# Ranking minibinder variants against an iron-sulfur cluster assembly protein

The target is an iron-sulfur cluster assembly protein, with this sequence: MGLGSDMYRQQILDHYKNPRNYGELEDPDIEHVGENPMCGDTIKMFVQLEDDGDTIERVRFVGDGCAISQASASMLSGELQGKSLDTVEEMDRDDVVEMLGVELSPMRIKCAVLAEKVAQDGIALHNGEEIDIEKTQTE

The starting minibinder: PSEEELREFERRFRRALRGAEERALRYLERRRHKGFSPEEIRGVFAHFLGQVERRMARKFRREFLN

Here is the predicted structure of the unmutated complex.
């Protein structure tokens, strides 16, 4: 509770104030945007793949919103690099909540998972899956 | 770019093409119950192979033409 909880909160603030991998990518393999209309969060993710088309080489993002959504995008952008597309599609919201390391109200969980859902929806579109969305929305 | 660099890039390209063929086959196998026509099967391969062409063209430009 004490020192460990403070560490996670400090990491969230650090990622919010100093987002990793922030910016766009030229000619990405995957590009997808999502929003959380209730909180006003917006995240757009850009993914480049290794030669094999399966392994994530680089992730960048741009966005605006609450500290939770932006820190989640920042942390996730680092976590996704080196992973296979299948691995990312298999992630669930518990993986993201664990990554943040703090207890979240139901409303904050929607902020926390936006980046993950944007990545997963982008991958689904990339794989030619039938999804009827222009952008990702959490709720 | 040197001939050796071009030959190595061609090997990378061929590996990527084989990977895309495998992804196309996996896509079709997972959905075998849909009964794809030959035209639809060709479309699935075109989708995954097209991705390789675009990706490897980008990588070529960045590695050799920048």
């Amino acid at each position: 509770m004490g020192l460990g909880s403070d560490m996670y909160r400090q990491q969230i603030l650090d990622h919010y104030k100093n987002p990793r991998n922030y910016g766009e990518l030229e000619d990405p393999d995957i590009e997808h945007v999502g929003e959380n209309p209730m909180c006003g969060d917006t995240i757009k993710m850009f993914v480049q793949l290794e030669d094999d088309g399966d392994t994530i080489e680089r992730v960048r993002f741009v966005g605006d919103g609450c500290a939770i959504s932006q820190a989640s995008a920042s942390m996730l952008s680092g976590e996704l690099q080196g992973k296979s597309l299948d691995t990312v599609e298999e992630m669930d919201r518990d993986d993201v909540v664990e990554m943040l390391g703090v207890e979240l109200s139901p409303m904050r969980i929607k902020c926390a998972v936006l980046a993950e859902k944007v990545a997963q929806d982008g991958i689904a579109l990339h794989n030619g899956e039938e999804i009827d969305i222009e952008k990702t929305q959490t709720e | 770019p040197s001939e050796e660099e071009l030959r190595e890039f061609e090997r990378r390209f061929r590996r990527a093409l084989r990977g895309a063929e495998e992804r196309a086959l996996r896509y079709l196998e997972r959905r075998r119950h849909k009964g794809f026509s030959p035209e639809e099967i060709r479309g699935v391969f075109a989708h995954f192979l097209g991705q390789v062409e675009r990706r490897m063209a980008r990588k070529f430009r960045r590695e050799f033409l920048n």

Every structure and binding outcome here comes from computation rather than experiment.

## Ala16Thr/Met56Leu

The verdict on Ala16Thr/Met56Leu is greatly reduced predicted binding. In the starting binder, Ala16 on helix 1 grazes the target's Asp51, and Met56 on helix 2 rests against the same residue. With both replaced, the binder cannot be placed reliably on the target.

Threonine and leucine are both branched and may fit poorly around this aspartate, but their effects cannot be separated here. The starting sequence remains the working design, on which the next candidate is built.

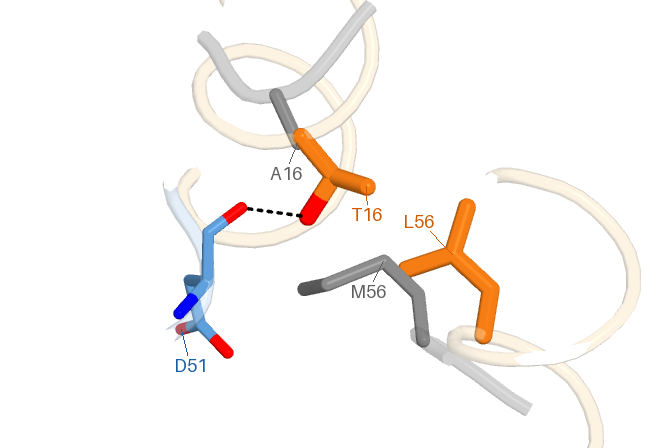
Ala16Thr/Met56Leu beside the target's Asp51, with old side chains in gray, new ones in orange and target residues in blue. In every panel, a dashed line is a polar contact in that particular model; the description keeps to bonds found in a majority of the models.

## Arg26Val

Under Arg26Val, predicted affinity for the target holds steady. Arg26, on the binder's first helix, only brushes the target's Asp54, and valine makes no lasting contact. Opposite charges can attract, but this marginal pairing seems to contribute little. The working design keeps Arg26.

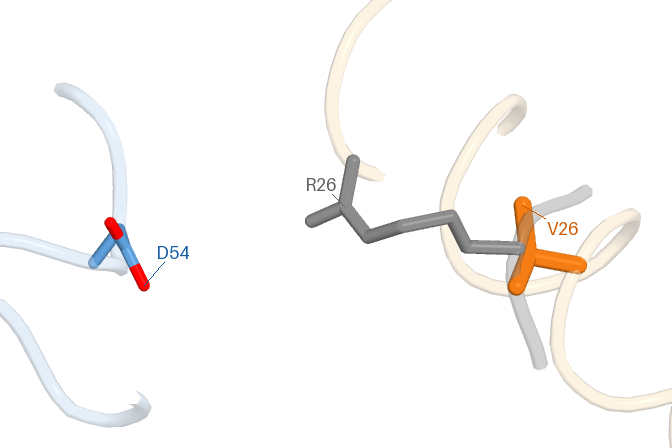
Arg26Val, shown with the target's Asp54.

## Arg12Glu

Applied to this binder, Arg12Glu is predicted to be highly detrimental to binding. Arg12 on helix 1 lies against the target's Asp51 and forms a salt bridge with it. The glutamate candidate has no dependable bound arrangement.

Charge reversal is the likely cause, since it removes an attraction and would put one negative side chain beside another. Arg12 stays.

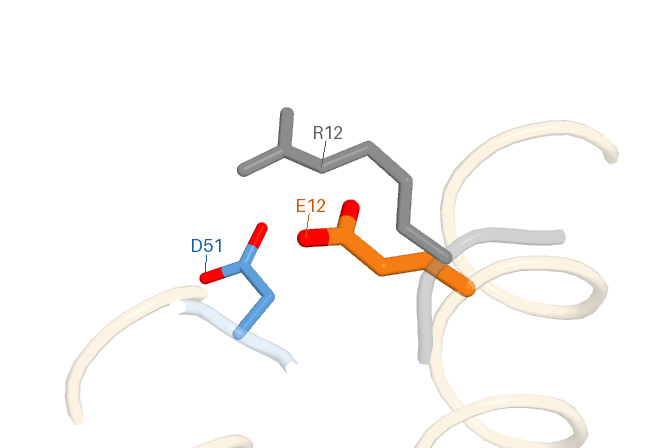
Arg12Glu, shown with the target's Asp51.

## Arg31His

There is reason to expect that Arg31His makes binding to the target stronger. Arg31 on helix 1 hardly reaches the target's Glu129, whereas histidine forms a hydrogen bond with it.

Arginine might look the more natural partner for a glutamate, but the shorter, less flexible histidine may hold its hydrogen-bond donor in a better position. His31 joins the working design.

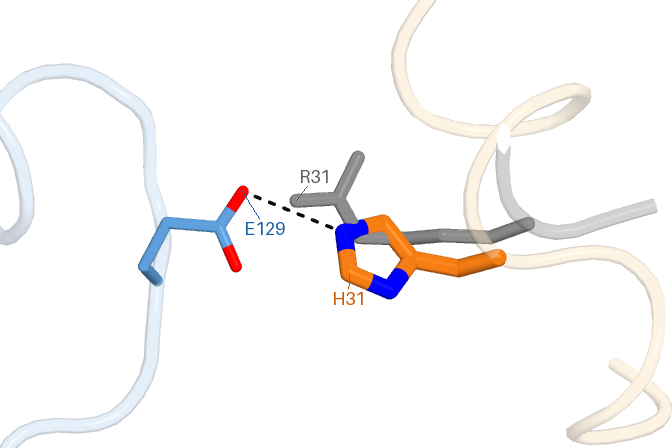
Arg31His and the target's Glu129.

## Arg26Asn

Set against the working design, Arg26Asn is predicted to bind about equally well. Neither arginine nor asparagine holds a steady target contact from this helix 1 position. With valine also tolerated, charge and polarity appear to matter little here. The replacement is not carried forward.

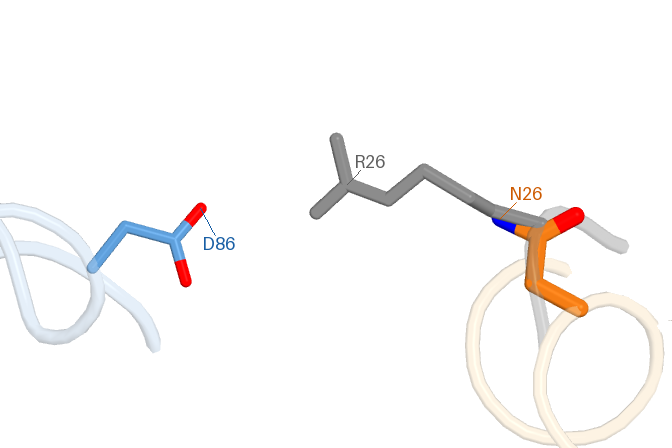
Arg26Asn, with the target's Asp86 in view.

## Arg55Tyr/Arg58Asn

For Arg55Tyr/Arg58Asn, the computed verdict is much weaker binding. Both arginines sit on the binder's second helix. Arg55 leans on the target's Asp29 and Leu49 and hydrogen-bonds to the backbone of Glu50 and Asp51. Arg58 lies along the target's Asp27, bonds to its backbone and forms a salt bridge with Asp29.

The candidate yields no trustworthy complex. Tyrosine and asparagine can make hydrogen bonds, but neither offers arginine's combination of reach and positive charge, which probably suits this acidic patch. Either replacement or both could be responsible, and neither is kept.

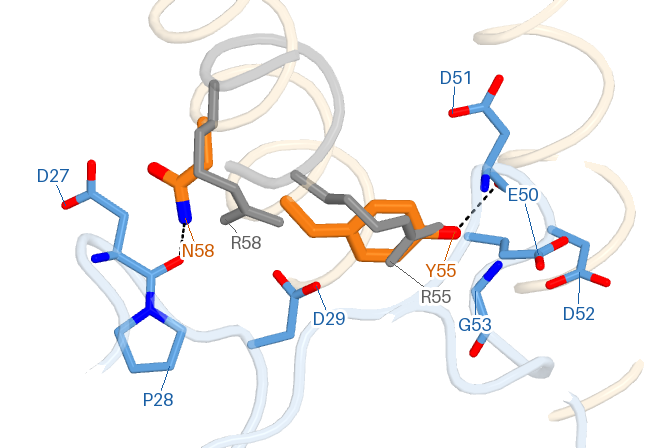
Arg55Tyr/Arg58Asn with the target's Asp27 to Asp29 and Glu50 to Gly53.

## Val52Ala

With Val52Ala, modelled affinity for the target goes up. Neither valine nor alanine at this helix 2 position touches the target consistently, so the contacts do not explain the gain.

Alanine generally favors a helix more than beta-branched valine does, and it might steady the segment carrying the binder's Gln51 and Arg55, though that is conjecture. The working design takes on Ala52.

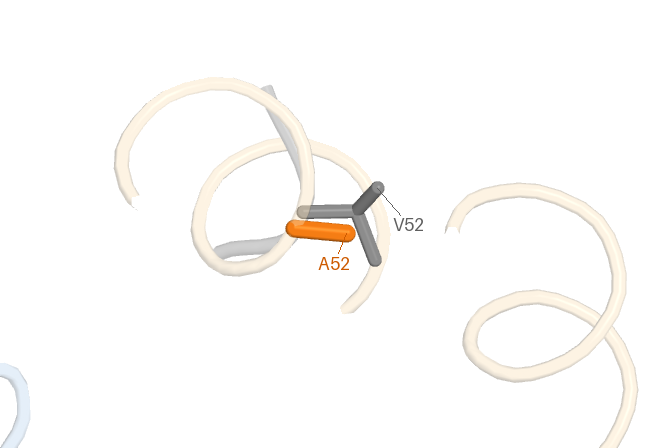
Val52Ala, with no target residue near enough to draw.

## Phe48Asp

In this binder, Phe48Asp is predicted to be detrimental to binding. Phe48 on helix 2 presses against the target's Asn127, a contact that aspartate fails to keep. The effect also reaches helix 1, where the binder's Tyr27 loses both its packing against the target's Gly128 and its hydrogen bond to that backbone.

The phenyl ring may therefore support this whole end of the interface in a way that a small, charged group cannot. Phe48 is retained.

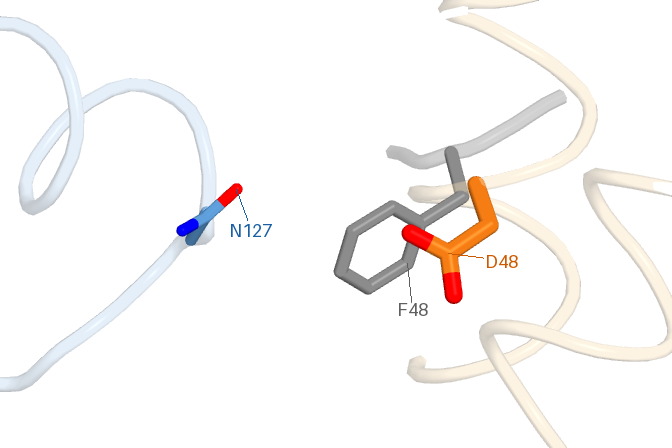
Phe48Asp next to the target's Asn127.

## Tyr27Phe/Gln51Arg

Tyr27Phe/Gln51Arg can be expected to make binding far weaker. On helix 1, phenylalanine still rests on the target's Gly128 but, lacking tyrosine's hydroxyl, gives up the backbone hydrogen bond. On helix 2, arginine preserves Gln51's packing and hydrogen bonding with the target's His126, except for the bond to that residue's backbone.

Backbone bonds demand precise geometry, and losing them may loosen the hold on this stretch of the target. This candidate alone cannot show which loss matters more. The working design is unchanged.

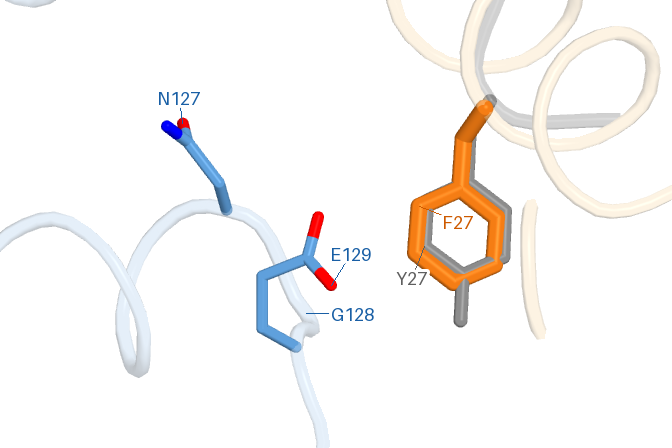
The Tyr27Phe part of the pair, with the target's Asn127, Gly128 and Glu129.

## Gly19Leu/Arg62Gln

Compared with the working design, Gly19Leu/Arg62Gln comes out stronger in predicted binding. Gly19 on helix 1 has no stable target contact, while leucine reaches across to the target's Asp52. On helix 2, Arg62's hydrogen bond to the backbone of the target's Glu26 gives way to a faint touch between Gln62 and the target's Gln48. The binder's Arg58 also gains packing against Gln48.

Leucine plausibly fills a gap and stiffens the helix, but the benefit cannot be assigned to either replacement alone. Both are carried forward.

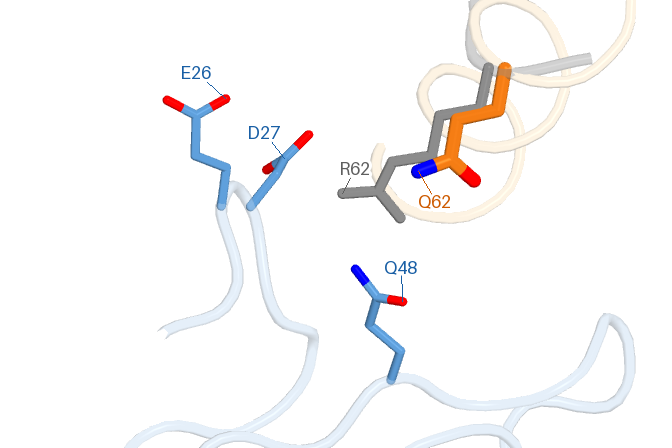
The Arg62Gln part of the pair, with the target's Glu26, Asp27 and Gln48.

## Met56His

The verdict on Met56His is reduced binding in the model. Methionine on helix 2 sits against the target's Asp51, and histidine loses that contact. Next door, the binder's Arg55 gains a salt bridge with the target's Asp29 but drops its hydrogen bond to the Asp51 backbone.

Methionine's flexible chain seems to fit where a rigid, polar ring does not, and the new salt bridge apparently fails to compensate. Met56 stays.

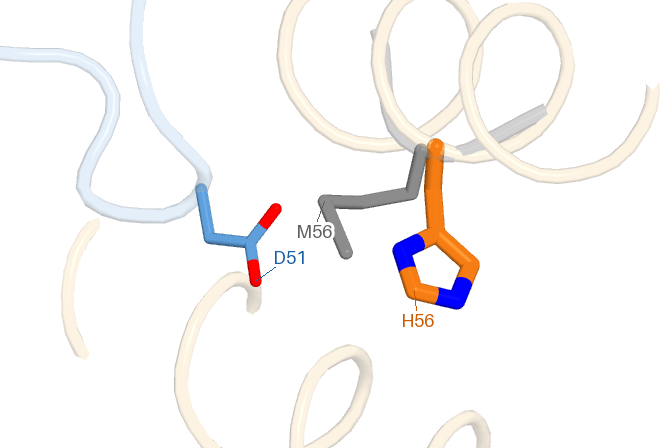
Met56His beside the target's Asp51.

## Glu53Tyr

Under Glu53Tyr, computed affinity stays about level. Neither side chain engages the target from this helix 2 position. Removing a negative charge might seem helpful against an acidic surface, but this one is probably too far away to matter. The working design keeps Glu53.

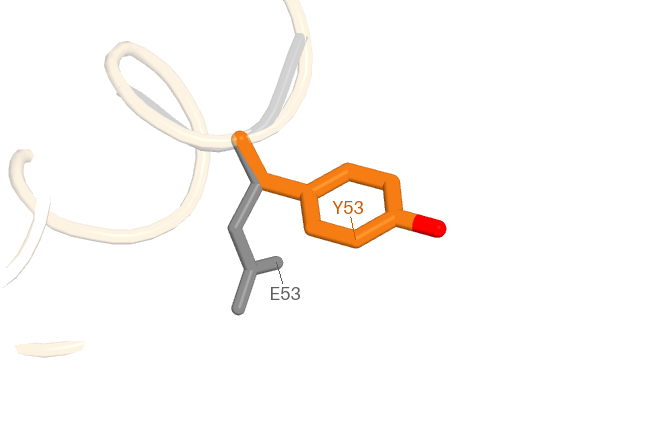
Glu53Tyr, with no target residue close enough to appear.

## Arg61Lys

Applied to the working design, Arg61Lys is predicted to be neutral for binding. Arg61, late in helix 2, forms a salt bridge with the target's Asp27. Lysine keeps the positive charge but makes no persistent contact, which suggests that the bridge adds little. Arg61 remains in place.

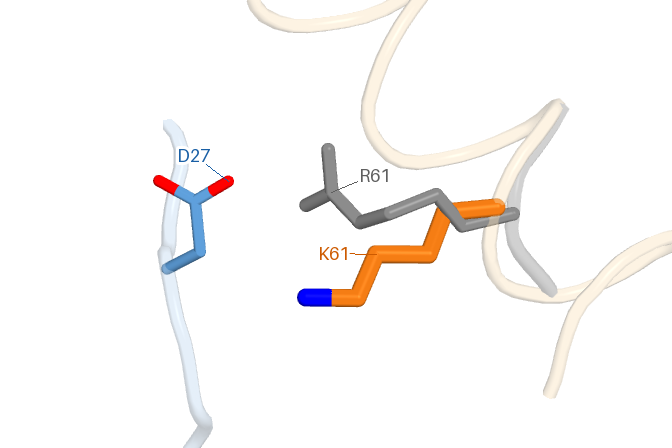
Arg61Lys and the target's Asp27.

## Arg61His

There is reason to expect that Arg61His makes binding neither stronger nor weaker. Histidine, shorter and mostly uncharged, also loses the salt bridge to the target's Asp27.

Taken with the lysine result, this implies that neither the bridge nor the charge is essential here, perhaps because the binder's Arg58 already engages Asp27. The replacement is set aside.

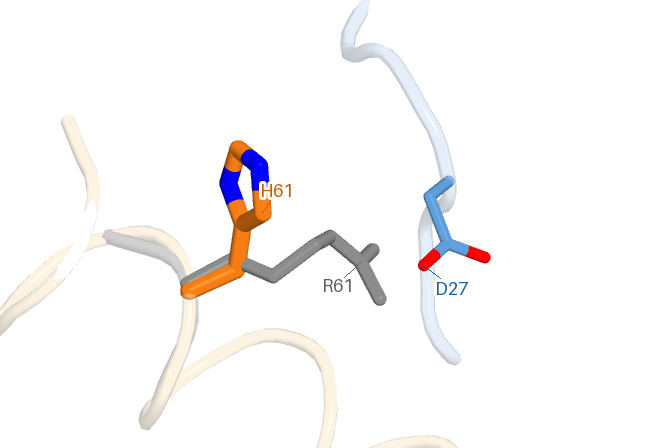
Arg61His and the target's Asp27.

## His47Met/Arg54Lys

Measured against the working design, His47Met/Arg54Lys is equivalent in predicted binding. Both positions lie on helix 2. His47 hydrogen-bonds to the backbone of the target's His126, while methionine instead nestles against the target's Gly128. Neither arginine nor lysine at binder position 54 makes a regular contact.

New packing may offset the lost bond, or both may be minor. Neither replacement is adopted.

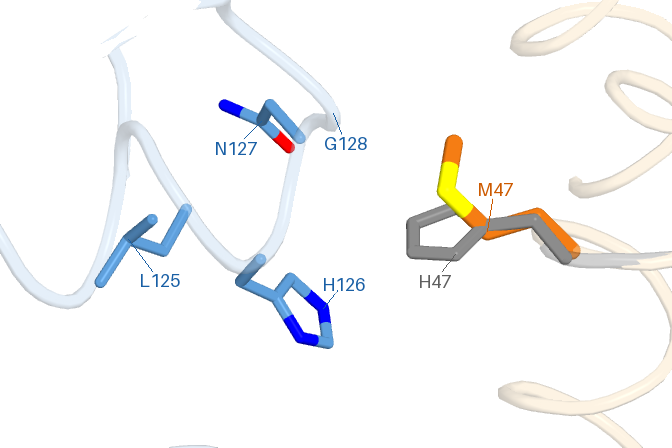
His47Met from this pair, with the target's Leu125, His126, Asn127 and Gly128.

## Tyr27Phe

The predicted verdict on Tyr27Phe alone is essentially unchanged binding. The ring on helix 1 still covers the target's Gly128, and the lost backbone hydrogen bond appears dispensable.

That points to Gln51Arg as the likely cause of the large drop with Tyr27Phe/Gln51Arg, although the working design has since changed and the two losses could have compounded each other. Tyr27 is kept.

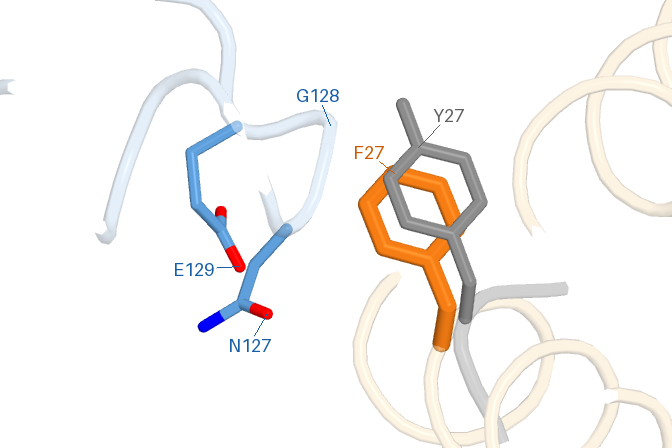
Tyr27Phe with the target's Asn127, Gly128 and Glu129.

## Arg23Met/Tyr27Phe

Under Arg23Met/Tyr27Phe, expected affinity holds steady. Arg23 on helix 1 hydrogen-bonds to the backbone of the target's Asp52 and lies against Gly53. Methionine loses the bond but packs along the target's Gly53 and Asp54, while the binder's Phe27 again keeps the ring contact with Gly128.

Since Tyr27Phe is neutral by itself, a long, uncharged side chain appears sufficient at position 23. The working design stays as it is.

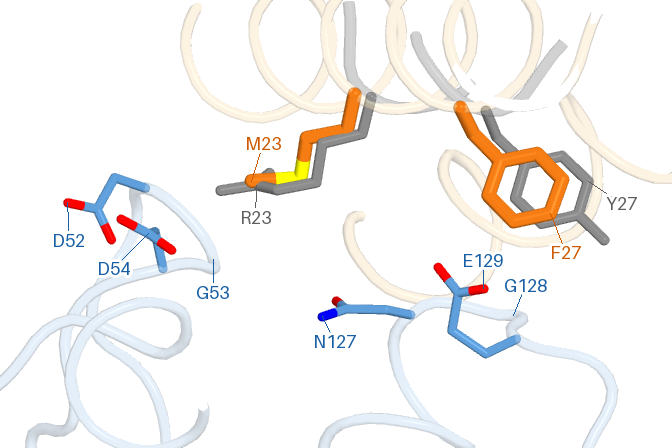
Arg23Met/Tyr27Phe with the target's Asp52 to Asp54 and Asn127 to Glu129.

## Met56Arg

Applied to this binder, Met56Arg is predicted to harm binding. Despite its positive charge, arginine makes no steady contact with the target's Asp51, and methionine's packing from helix 2 is lost. As with histidine, the binder's Arg55 trades its bond to the Asp51 backbone for a salt bridge with the target's Asp29.

The repeated pattern suggests that fit matters more than complementary charge at this position. Met56 is retained.

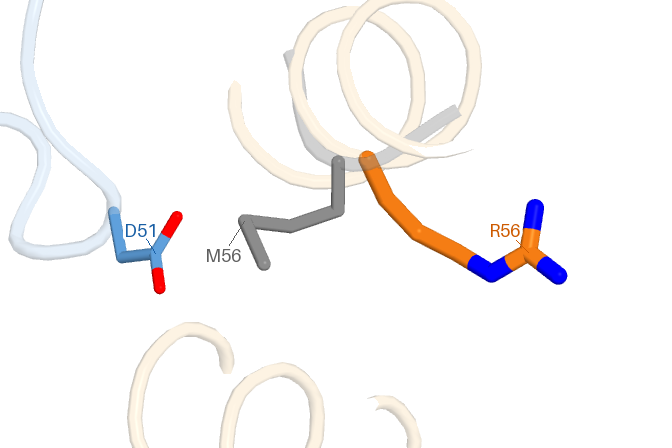
Met56Arg beside the target's Asp51.

## The final design: Gly19Leu/Arg31His/Val52Ala/Arg62Gln

The best design in the series: PSEEELREFERRFRRALRLAEERALRYLERHRHKGFSPEEIRGVFAHFLGQAERRMARKFRQEFLN

It is predicted to bind far better than the starting sequence, and its interface is modelled with confidence. In this complex the target's Glu129 forms a salt bridge with the binder's Arg30, and the earlier His31 hydrogen bond is not among the steady contacts, so that bond may not be the whole explanation for His31's benefit.

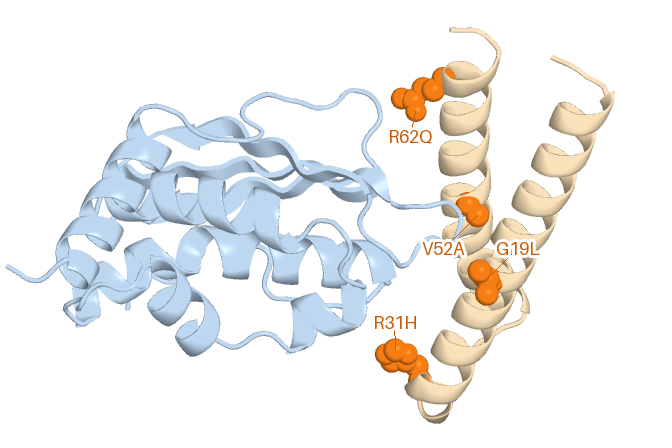
The whole final complex, with the target in pale blue, the binder in pale orange and side chains that differ from the start as orange spheres.

## What this target wants from a binder

The predictions favor long, positive side chains at specific places along the target's acidic surface. The binder's Arg12 pairs with the target's Asp51, and Arg55 and Arg58, tested only together, span the target's Asp27, Asp29 and Leu49 to Asp51. The binder's Lys59 also contacts that last stretch and pairs with the target's Glu57, though no candidate varies it.

Elsewhere they favor fit: flexible, nonpolar methionine at binder position 56 against the target's Asp51, a phenyl ring at 48 against Asn127, and probably glutamine at 51 to reach the His126 backbone. They also prefer His31, Ala52 and the Leu19/Gln62 pair in the binder. Binder positions 23, 26, 47, 53, 54 and 61 tolerate the replacements tried, and either tyrosine or phenylalanine serves at 27.

The predictions argue against acidic residues at binder positions 12 and 48, histidine or arginine at 56, and replacing Arg55 and Arg58 together. The Ala16Thr/Met56Leu and Tyr27Phe/Gln51Arg combinations are also best avoided. Even on this acidic target, an extra positive charge is no guarantee of better predicted binding, especially when it displaces a side chain that already packs well.